User: The site on competence protein ComFB from Butyrivibrio is mostly helical, with nonpolar side chains lying among charged and polar ones. How can a minibinder cover the greasy parts while accommodating their polar neighbours?

Target sequence: MQLTNYMEKIVLDRLDTVLGMFPNICTCDECKQDIANLTLNHLPPKYTSSEKGAIFLNMEAQNKQYDAMVVQEIVKATNIISQNPRHPKN

Starting binder, 67 residues: SKYIKMIVRILLDKERSGDLMEAYNRLQDALEEAKADLAKETSPKEKKRLKEIIEVILILQDAILNQ

Co-folded model of the target and the binder:
Amino acid sequence: MQLTNYMEKIVLDRLDTVLGMFPNICTCDECKQDIANLTLNHLPPKYTSSEKGAIFLNMEAQNKQYDAMVVQEIVKATNIISQNPRHPKN
Amino acid sequence: SKYIKMIVRILLDKERSGDLMEAYNRLQDALEEAKADLAKETSPKEKKRLKEIIEVILILQDAILNQ
Repeated sequence: MQLTNYMEKIVLDRLDTVLGMFPNICTCDECKQDIANLTLNHLPPKYTSSEKGAIFLNMEAQNKQYDAMVVQEIVKATNIISQNPRHPKN
Repeated sequence: SKYIKMIVRILLDKERSGDLMEAYNRLQDALEEAKADLAKETSPKEKKRLKEIIEVILILQDAILNQ
């Protein structure tokens, strides 16, 4: 049995874009994981076992809504991490 | 960057007050300023950062419009 939280895909798809806004944020795998974890904990989970192309079309419209929700949470999570970084600047 | 502070403040104020129109308008002000800064920026690294800021602002405004 495989359960997939679709929000994980969207977070991973947008993480680098939001991180690019922050000039002094550490982008190592550990720090990116911290940001992704904090982000996902503030998002409603969307478990799915996608089966059909017709479902994809409906999910595409919902993906624009989820994309916006996810970006808001990544910005807030990245801001929090930037104020208490795992790797100090300098 | 001034843009990160602006965006974070706008988002926090939106959550506290629920004033979606104020948030949209402040994001529009930030968007116009970021586009102006992009037009005169010469560093490829800073241009890329400004483009990412603009993309994020547009996504956030679209979220408000789809409420």

Advisor: The starting design uses helices 1 and 3. Its nonpolar side chains meet target Val18, Met21, Phe22, Ala68, Val71 and Val75, while binder Glu15 and Glu55 form salt bridges with target Lys76 and Arg14, respectively. All structures and outcomes here are computed, and none is confirmed by experiment. Each design edits the running best, initially the starting binder.

User: What happens with Arg49→Glu and Ile59→Ala, both in helix 3? The arginine rests against target Met21 and Pro23, the isoleucine against target Ala68 and Val71.

Advisor: Predicted binding is much weaker, and the binder has no reliable placement. Reversing a charge and shrinking a nonpolar side chain could each be costly, but their effects cannot be separated here.

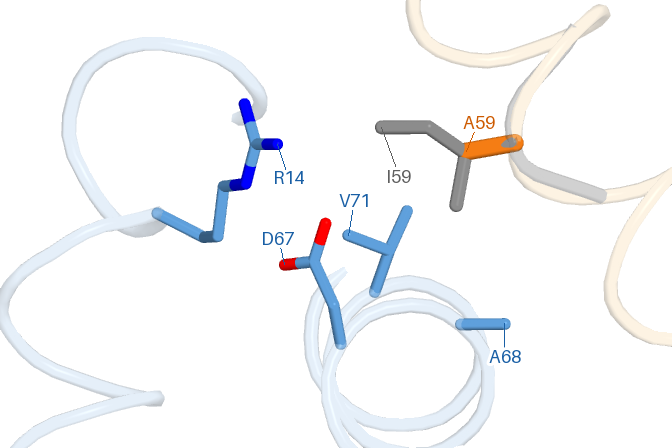
Ile59→Ala overlaid on the earlier pose, with the old side chain gray, the new one orange, and target Arg14, Asp67, Ala68 and Val71 blue. Dashes in these pictures mark polar contacts in a single prediction; the text goes by what most predictions agree on, which may be fewer bonds.

User: How about pairing Ile59→Asn with Leu11→Ile? Binder Leu11, in helix 1, touches target Gln72 and Val75.

Advisor: This design ranks far worse, with no trustworthy bound arrangement. A polar amide may be poorly suited to target Ala68 and Val71, though this pair alone cannot assign blame.

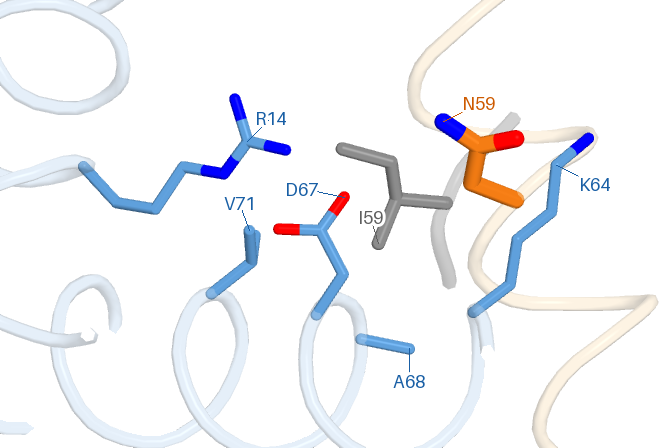
Ile59→Asn beside target Arg14, Lys64, Asp67, Ala68 and Val71.

User: Binder Ala63, in helix 3, sits against target Ala68. What does Ala63→Val do?

Advisor: It is predicted to weaken binding. The new contacts are uncertain, but a branched side chain may crowd this spot, and valine also favors helices less than alanine does.

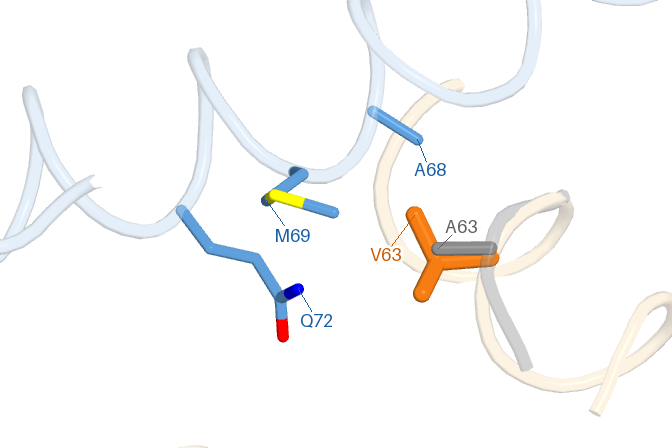
Ala63→Val near target Ala68, Met69 and Gln72.

User: And Ser1→Arg with Ile59→Lys? Binder Ser1, in a terminal loop, has no lasting target contact, while Ile59 covers target Ala68 and Val71.

Advisor: By the model, this design is far less likely to bind, and its position is unresolved. Placing a charge on that nonpolar patch is a plausible cause, although the edit at position 1 may contribute.

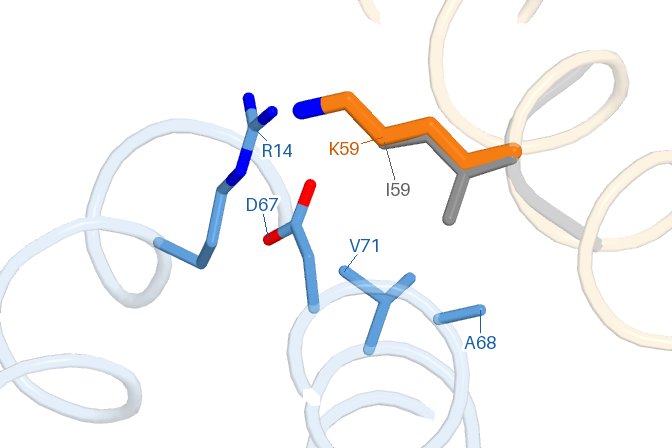
Ile59→Lys overlaid on the earlier pose, with target Arg14, Asp67, Ala68 and Val71.

User: What about Arg49→Gln with Glu52→Trp? In helix 3, the arginine meets target Met21 and Pro23, and the glutamate meets target Gly20.

Advisor: The pair ranks worse. Without a dependable pose, the contacts cannot say whether losing the arginine or adding the bulky ring matters more.

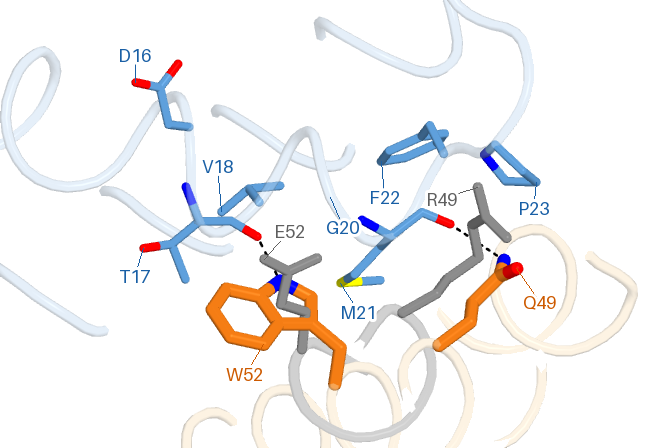
Arg49→Gln and Glu52→Trp near target Thr17, Gly20, Met21 and Pro23.

User: Binder Leu60, also in helix 3, lies against target Gln72. How does Leu60→Gln fare?

Advisor: Predicted binding is much weaker, and no clear docking emerges. Although its target neighbour is polar, leucine probably supplies nonpolar packing, at the interface or between the binder's helices, that an amide cannot replace.

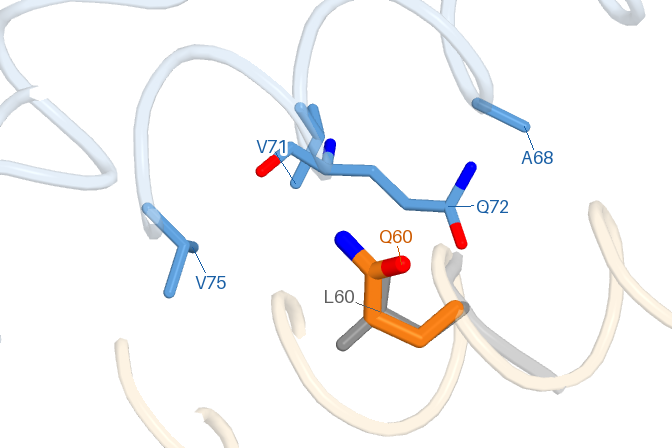
Leu60→Gln overlaid on the earlier pose, with target Ala68, Val71, Gln72 and Val75.

User: What does Leu11→Tyr do where the leucine meets target Gln72 and Val75?

Advisor: It is predicted to be very harmful. The binder cannot be placed with confidence, so crowding by the large aromatic ring is only a possible explanation.

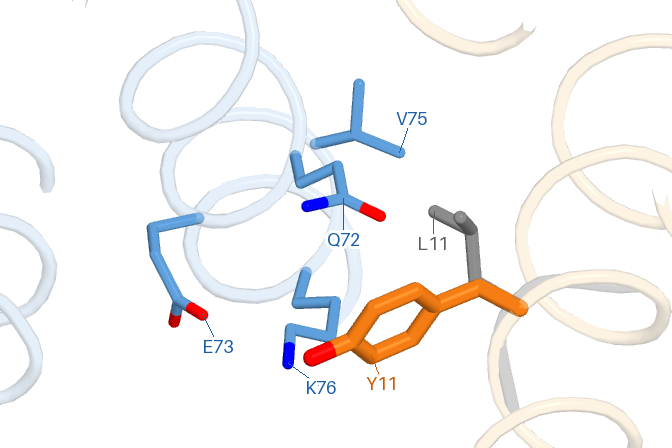
Leu11→Tyr overlaid on the earlier pose, with target Gln72, Glu73, Val75 and Lys76.

User: And Ile59→Val by itself, over target Ala68 and Val71?

Advisor: That ranks worse, and the pose is uncertain. Valine keeps the branching and nonpolar character but is a carbon shorter, which suggests that isoleucine's full reach matters. This fits the earlier designs carrying alanine, asparagine or lysine here.

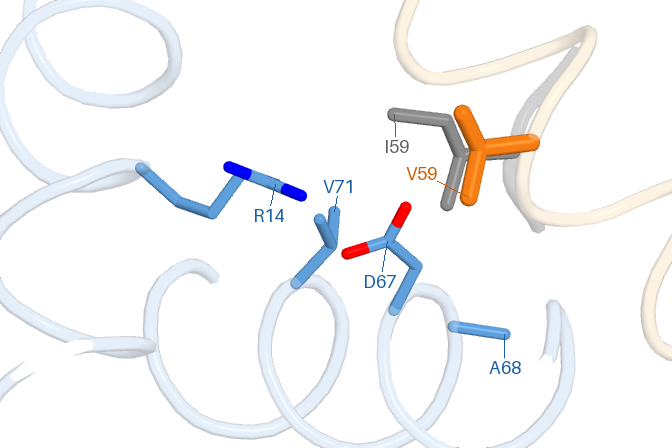
Ile59→Val beside target Arg14, Asp67, Ala68 and Val71.

User: Binder Ile4, early in helix 1, contacts target Met21 and Phe22. What comes of Ile4→Met?

Advisor: The design is less likely to bind, by the model. Its contacts are unresolved, but methionine is more flexible and may cost more to hold in place.

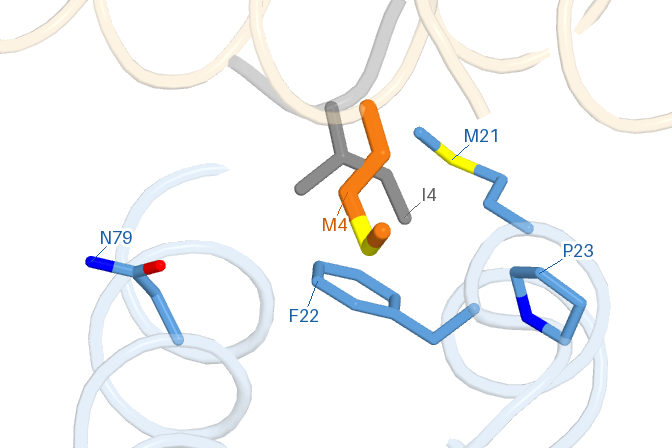
Ile4→Met near target Met21, Phe22, Pro23 and Asn79.

User: What about Ile4→Pro, at that same contact with target Met21 and Phe22?

Advisor: Predicted binding is much stronger, and this becomes the running best. Binder Pro4 touches target Phe22, while binder Ile7 now reaches target Met21 and binder Glu52 reaches target Thr17. Proline is often tolerated in a helix's first turn, and its rigid ring may steady this end and let neighbouring side chains settle against the target.

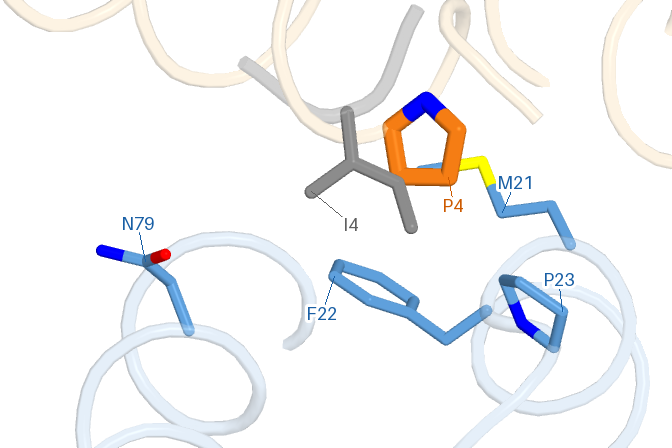
Ile4→Pro near target Met21, Phe22, Pro23 and Asn79.

User: With Pro4 carried forward, what does Lys14→Met do? This helix 1 lysine forms a hydrogen bond with target Gln72.

Advisor: It is predicted to weaken binding. Methionine only grazes target Gln72 and has no side-chain donor, so the lost hydrogen bond is the likely cost.

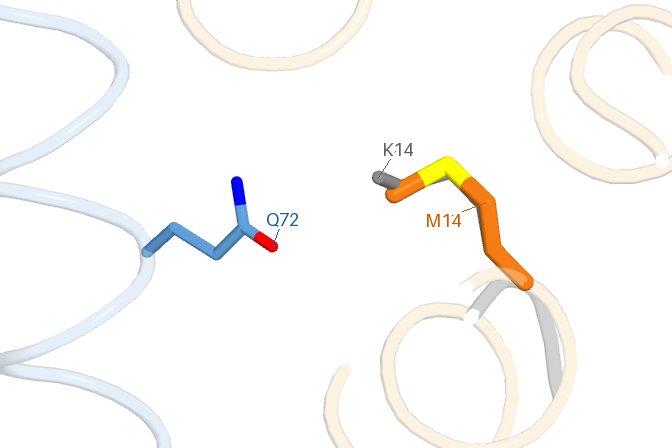
Lys14→Met beside target Gln72.

User: And Leu11→Ile alone, where the leucine lies against target Gln72 and Val75?

Advisor: It ranks better and joins Pro4 in the running best. Isoleucine keeps those contacts and adds target Lys76. Binder Leu12 also meets that lysine, and binder Glu55 gains packing against target Thr17. Branching nearer the backbone may fit this surface more closely. The result points to Ile59→Asn as the problem in the earlier pair, though that design lacks Pro4.

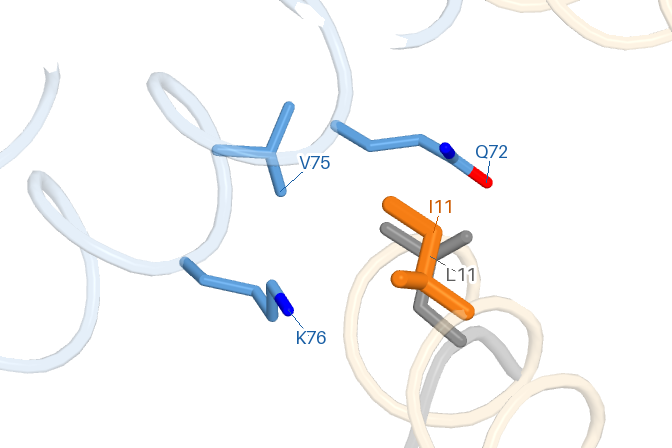
Leu11→Ile beside target Gln72, Val75 and Lys76.

User: Binder Pro4 rests on target Phe22. What happens with Pro4→Lys?

Advisor: By the model, the design is far less likely to bind. Lysine still touches target Phe22, but binder Arg49 loses its packing against target Met21 and its hydrogen bond to the target Phe22 backbone. Proline's value may therefore lie in how it positions the surrounding interface.

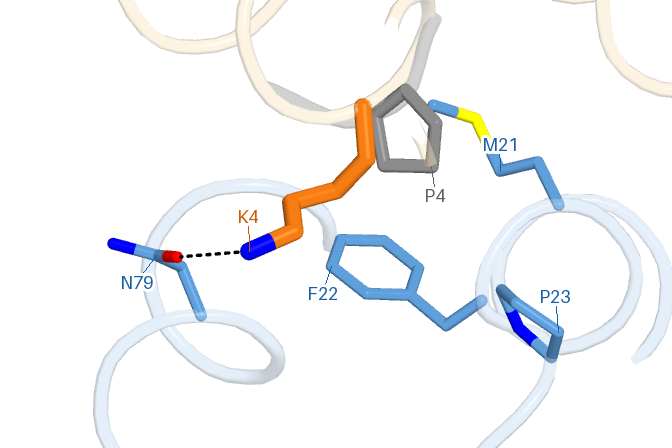
Pro4→Lys near target Met21, Phe22, Pro23 and Asn79.

User: How about Ile11→Ser with Glu55→Asp? The isoleucine contacts target Gln72, Val75 and Lys76. The helix 3 glutamate pairs with target Arg14 and touches target Thr17.

Advisor: Together they are predicted to be very harmful. Serine merely brushes target Gln72, and aspartate loses the salt bridge and scarcely reaches target Thr17. Binder Glu52 also leaves that threonine, though binder Glu15 gains a hydrogen bond to target Gln72. Both replacements seem too short, but their shares of the loss are unknown.

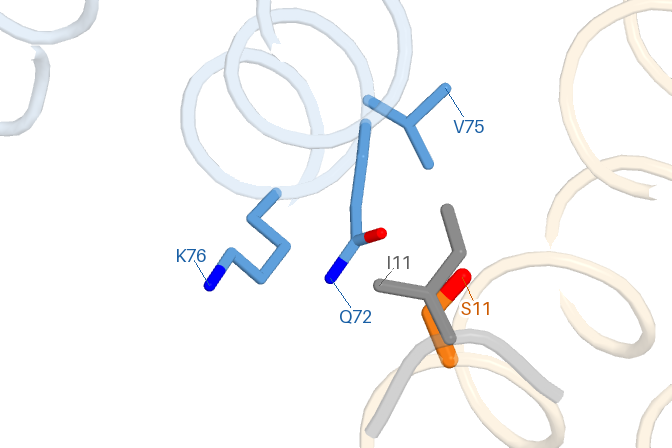
Ile11→Ser beside target Gln72, Val75 and Lys76.

User: Binder Arg49 now hydrogen-bonds to the backbone of target Gly20 and Phe22 and lies along target Met21 and Pro23. What does Arg49→Gly do?

Advisor: Predicted binding is weaker. Glycine makes only glancing contact with target Gly20 and Met21. Arginine probably suits this edge because its long stem packs while its tip donates hydrogen bonds to backbone carbonyls.

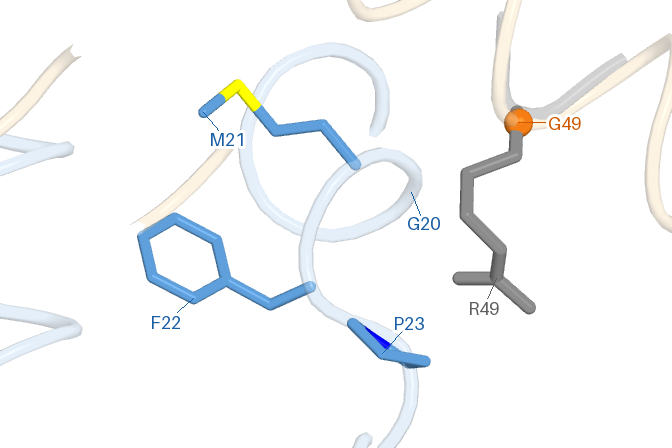
Arg49→Gly near target Gly20, Met21, Phe22 and Pro23.

User: And Glu52→Phe, where the glutamate touches target Thr17 and Gly20?

Advisor: Predicted binding is about the same, so the running best keeps glutamate. The ring retains those contacts and adds target Met21, while binder Arg49 loses its hydrogen bond to the target Gly20 backbone. The gain and loss may offset each other.

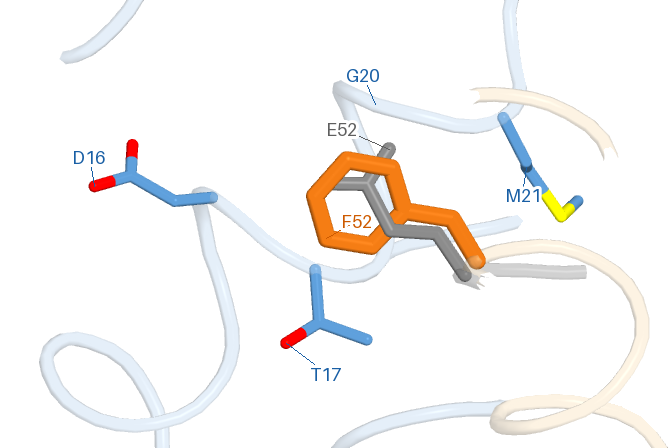
Glu52→Phe beside target Asp16, Thr17, Gly20 and Met21.

User: What about Leu12→Trp with Val56→Phe? The helix 1 leucine touches target Lys76, and the helix 3 valine sits among target Val18, Met21 and Val71.

Advisor: This design ranks far worse and has no reliable pose. Phenylalanine may overfill the space that valine occupies, but the tryptophan could also be responsible.

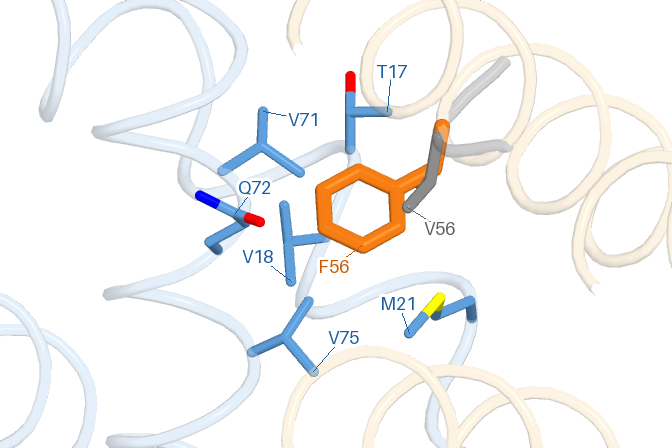
Val56→Phe overlaid on the earlier pose, with target Val18, Met21, Val71 and Val75.

User: How do Glu52→Asn and Ala63→Gly fare together? The glutamate contacts target Thr17 and Gly20, and the alanine now makes a backbone hydrogen bond to target Gln65.

Advisor: They are predicted to strengthen binding, and both enter the running best. Asparagine keeps the old contacts and adds target Met21, while glycine only skims target Lys64 and Ala68. Binder Leu60 gains target Val71, and binder Asn66 meets target Lys64 and makes a backbone hydrogen bond to target Gln65. Binder Arg49 loses its bond to the target Gly20 backbone. Glycine may let helix 3 settle closer, consistent with valine ranking worse there, but neither edit can be credited alone.

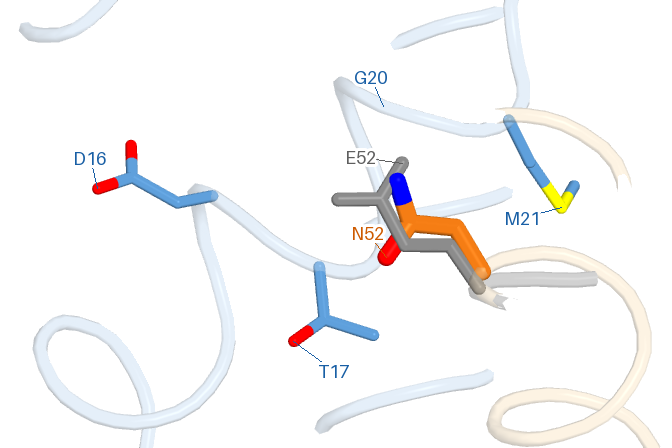
Glu52→Asn beside target Asp16, Thr17, Gly20 and Met21.

User: Which design ranks highest overall?

Advisor: The one carrying Ile4→Pro, Leu11→Ile, Glu52→Asn and Ala63→Gly. It ranks far better than the start, and its interface is predicted with confidence.

Final sequence: SKYPKMIVRIILDKERSGDLMEAYNRLQDALEEAKADLAKETSPKEKKRLKNIIEVILILQDGILNQ

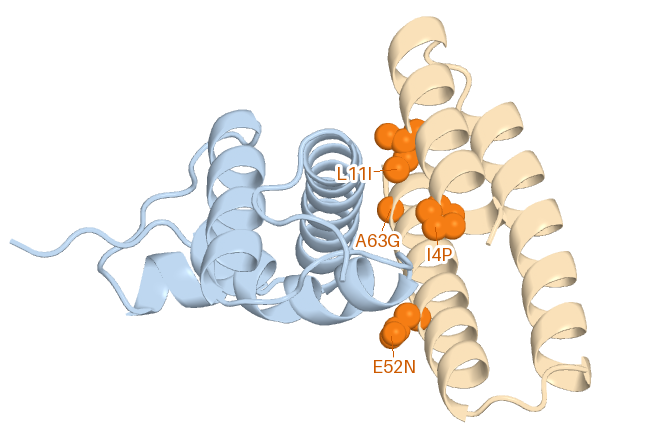
The whole final complex, with the target pale blue, the binder pale orange, and side chains that differ from the start as orange spheres.

User: What does this target want from a binder?

Advisor: The predictions favor a closely fitted aliphatic centre. Binder Val56, Ile59 and Leu60 cover the surface around target Val18, Met21, Ala68 and Val71, while binder Ile11 lies against target Gln72, Val75 and Lys76. Near target Phe22, they favor a rigid proline at binder position 4.

Around that centre, they favor long polar side chains: binder Lys14 for target Gln72, binder Arg49 for the stretch around target Met21, and probably binder Glu55 for target Arg14. Binder position 52 accepts varied chemistry, and asparagine there is favored in combination with Gly63.

The predictions argue against shortening binder Ile59, making Leu60 polar, placing methionine or lysine at position 4, or adding bulk at 11 or 63. Polar residues at 11 or 59 and large rings at 12 or 56 also look unfavorable, though that evidence comes only from paired edits.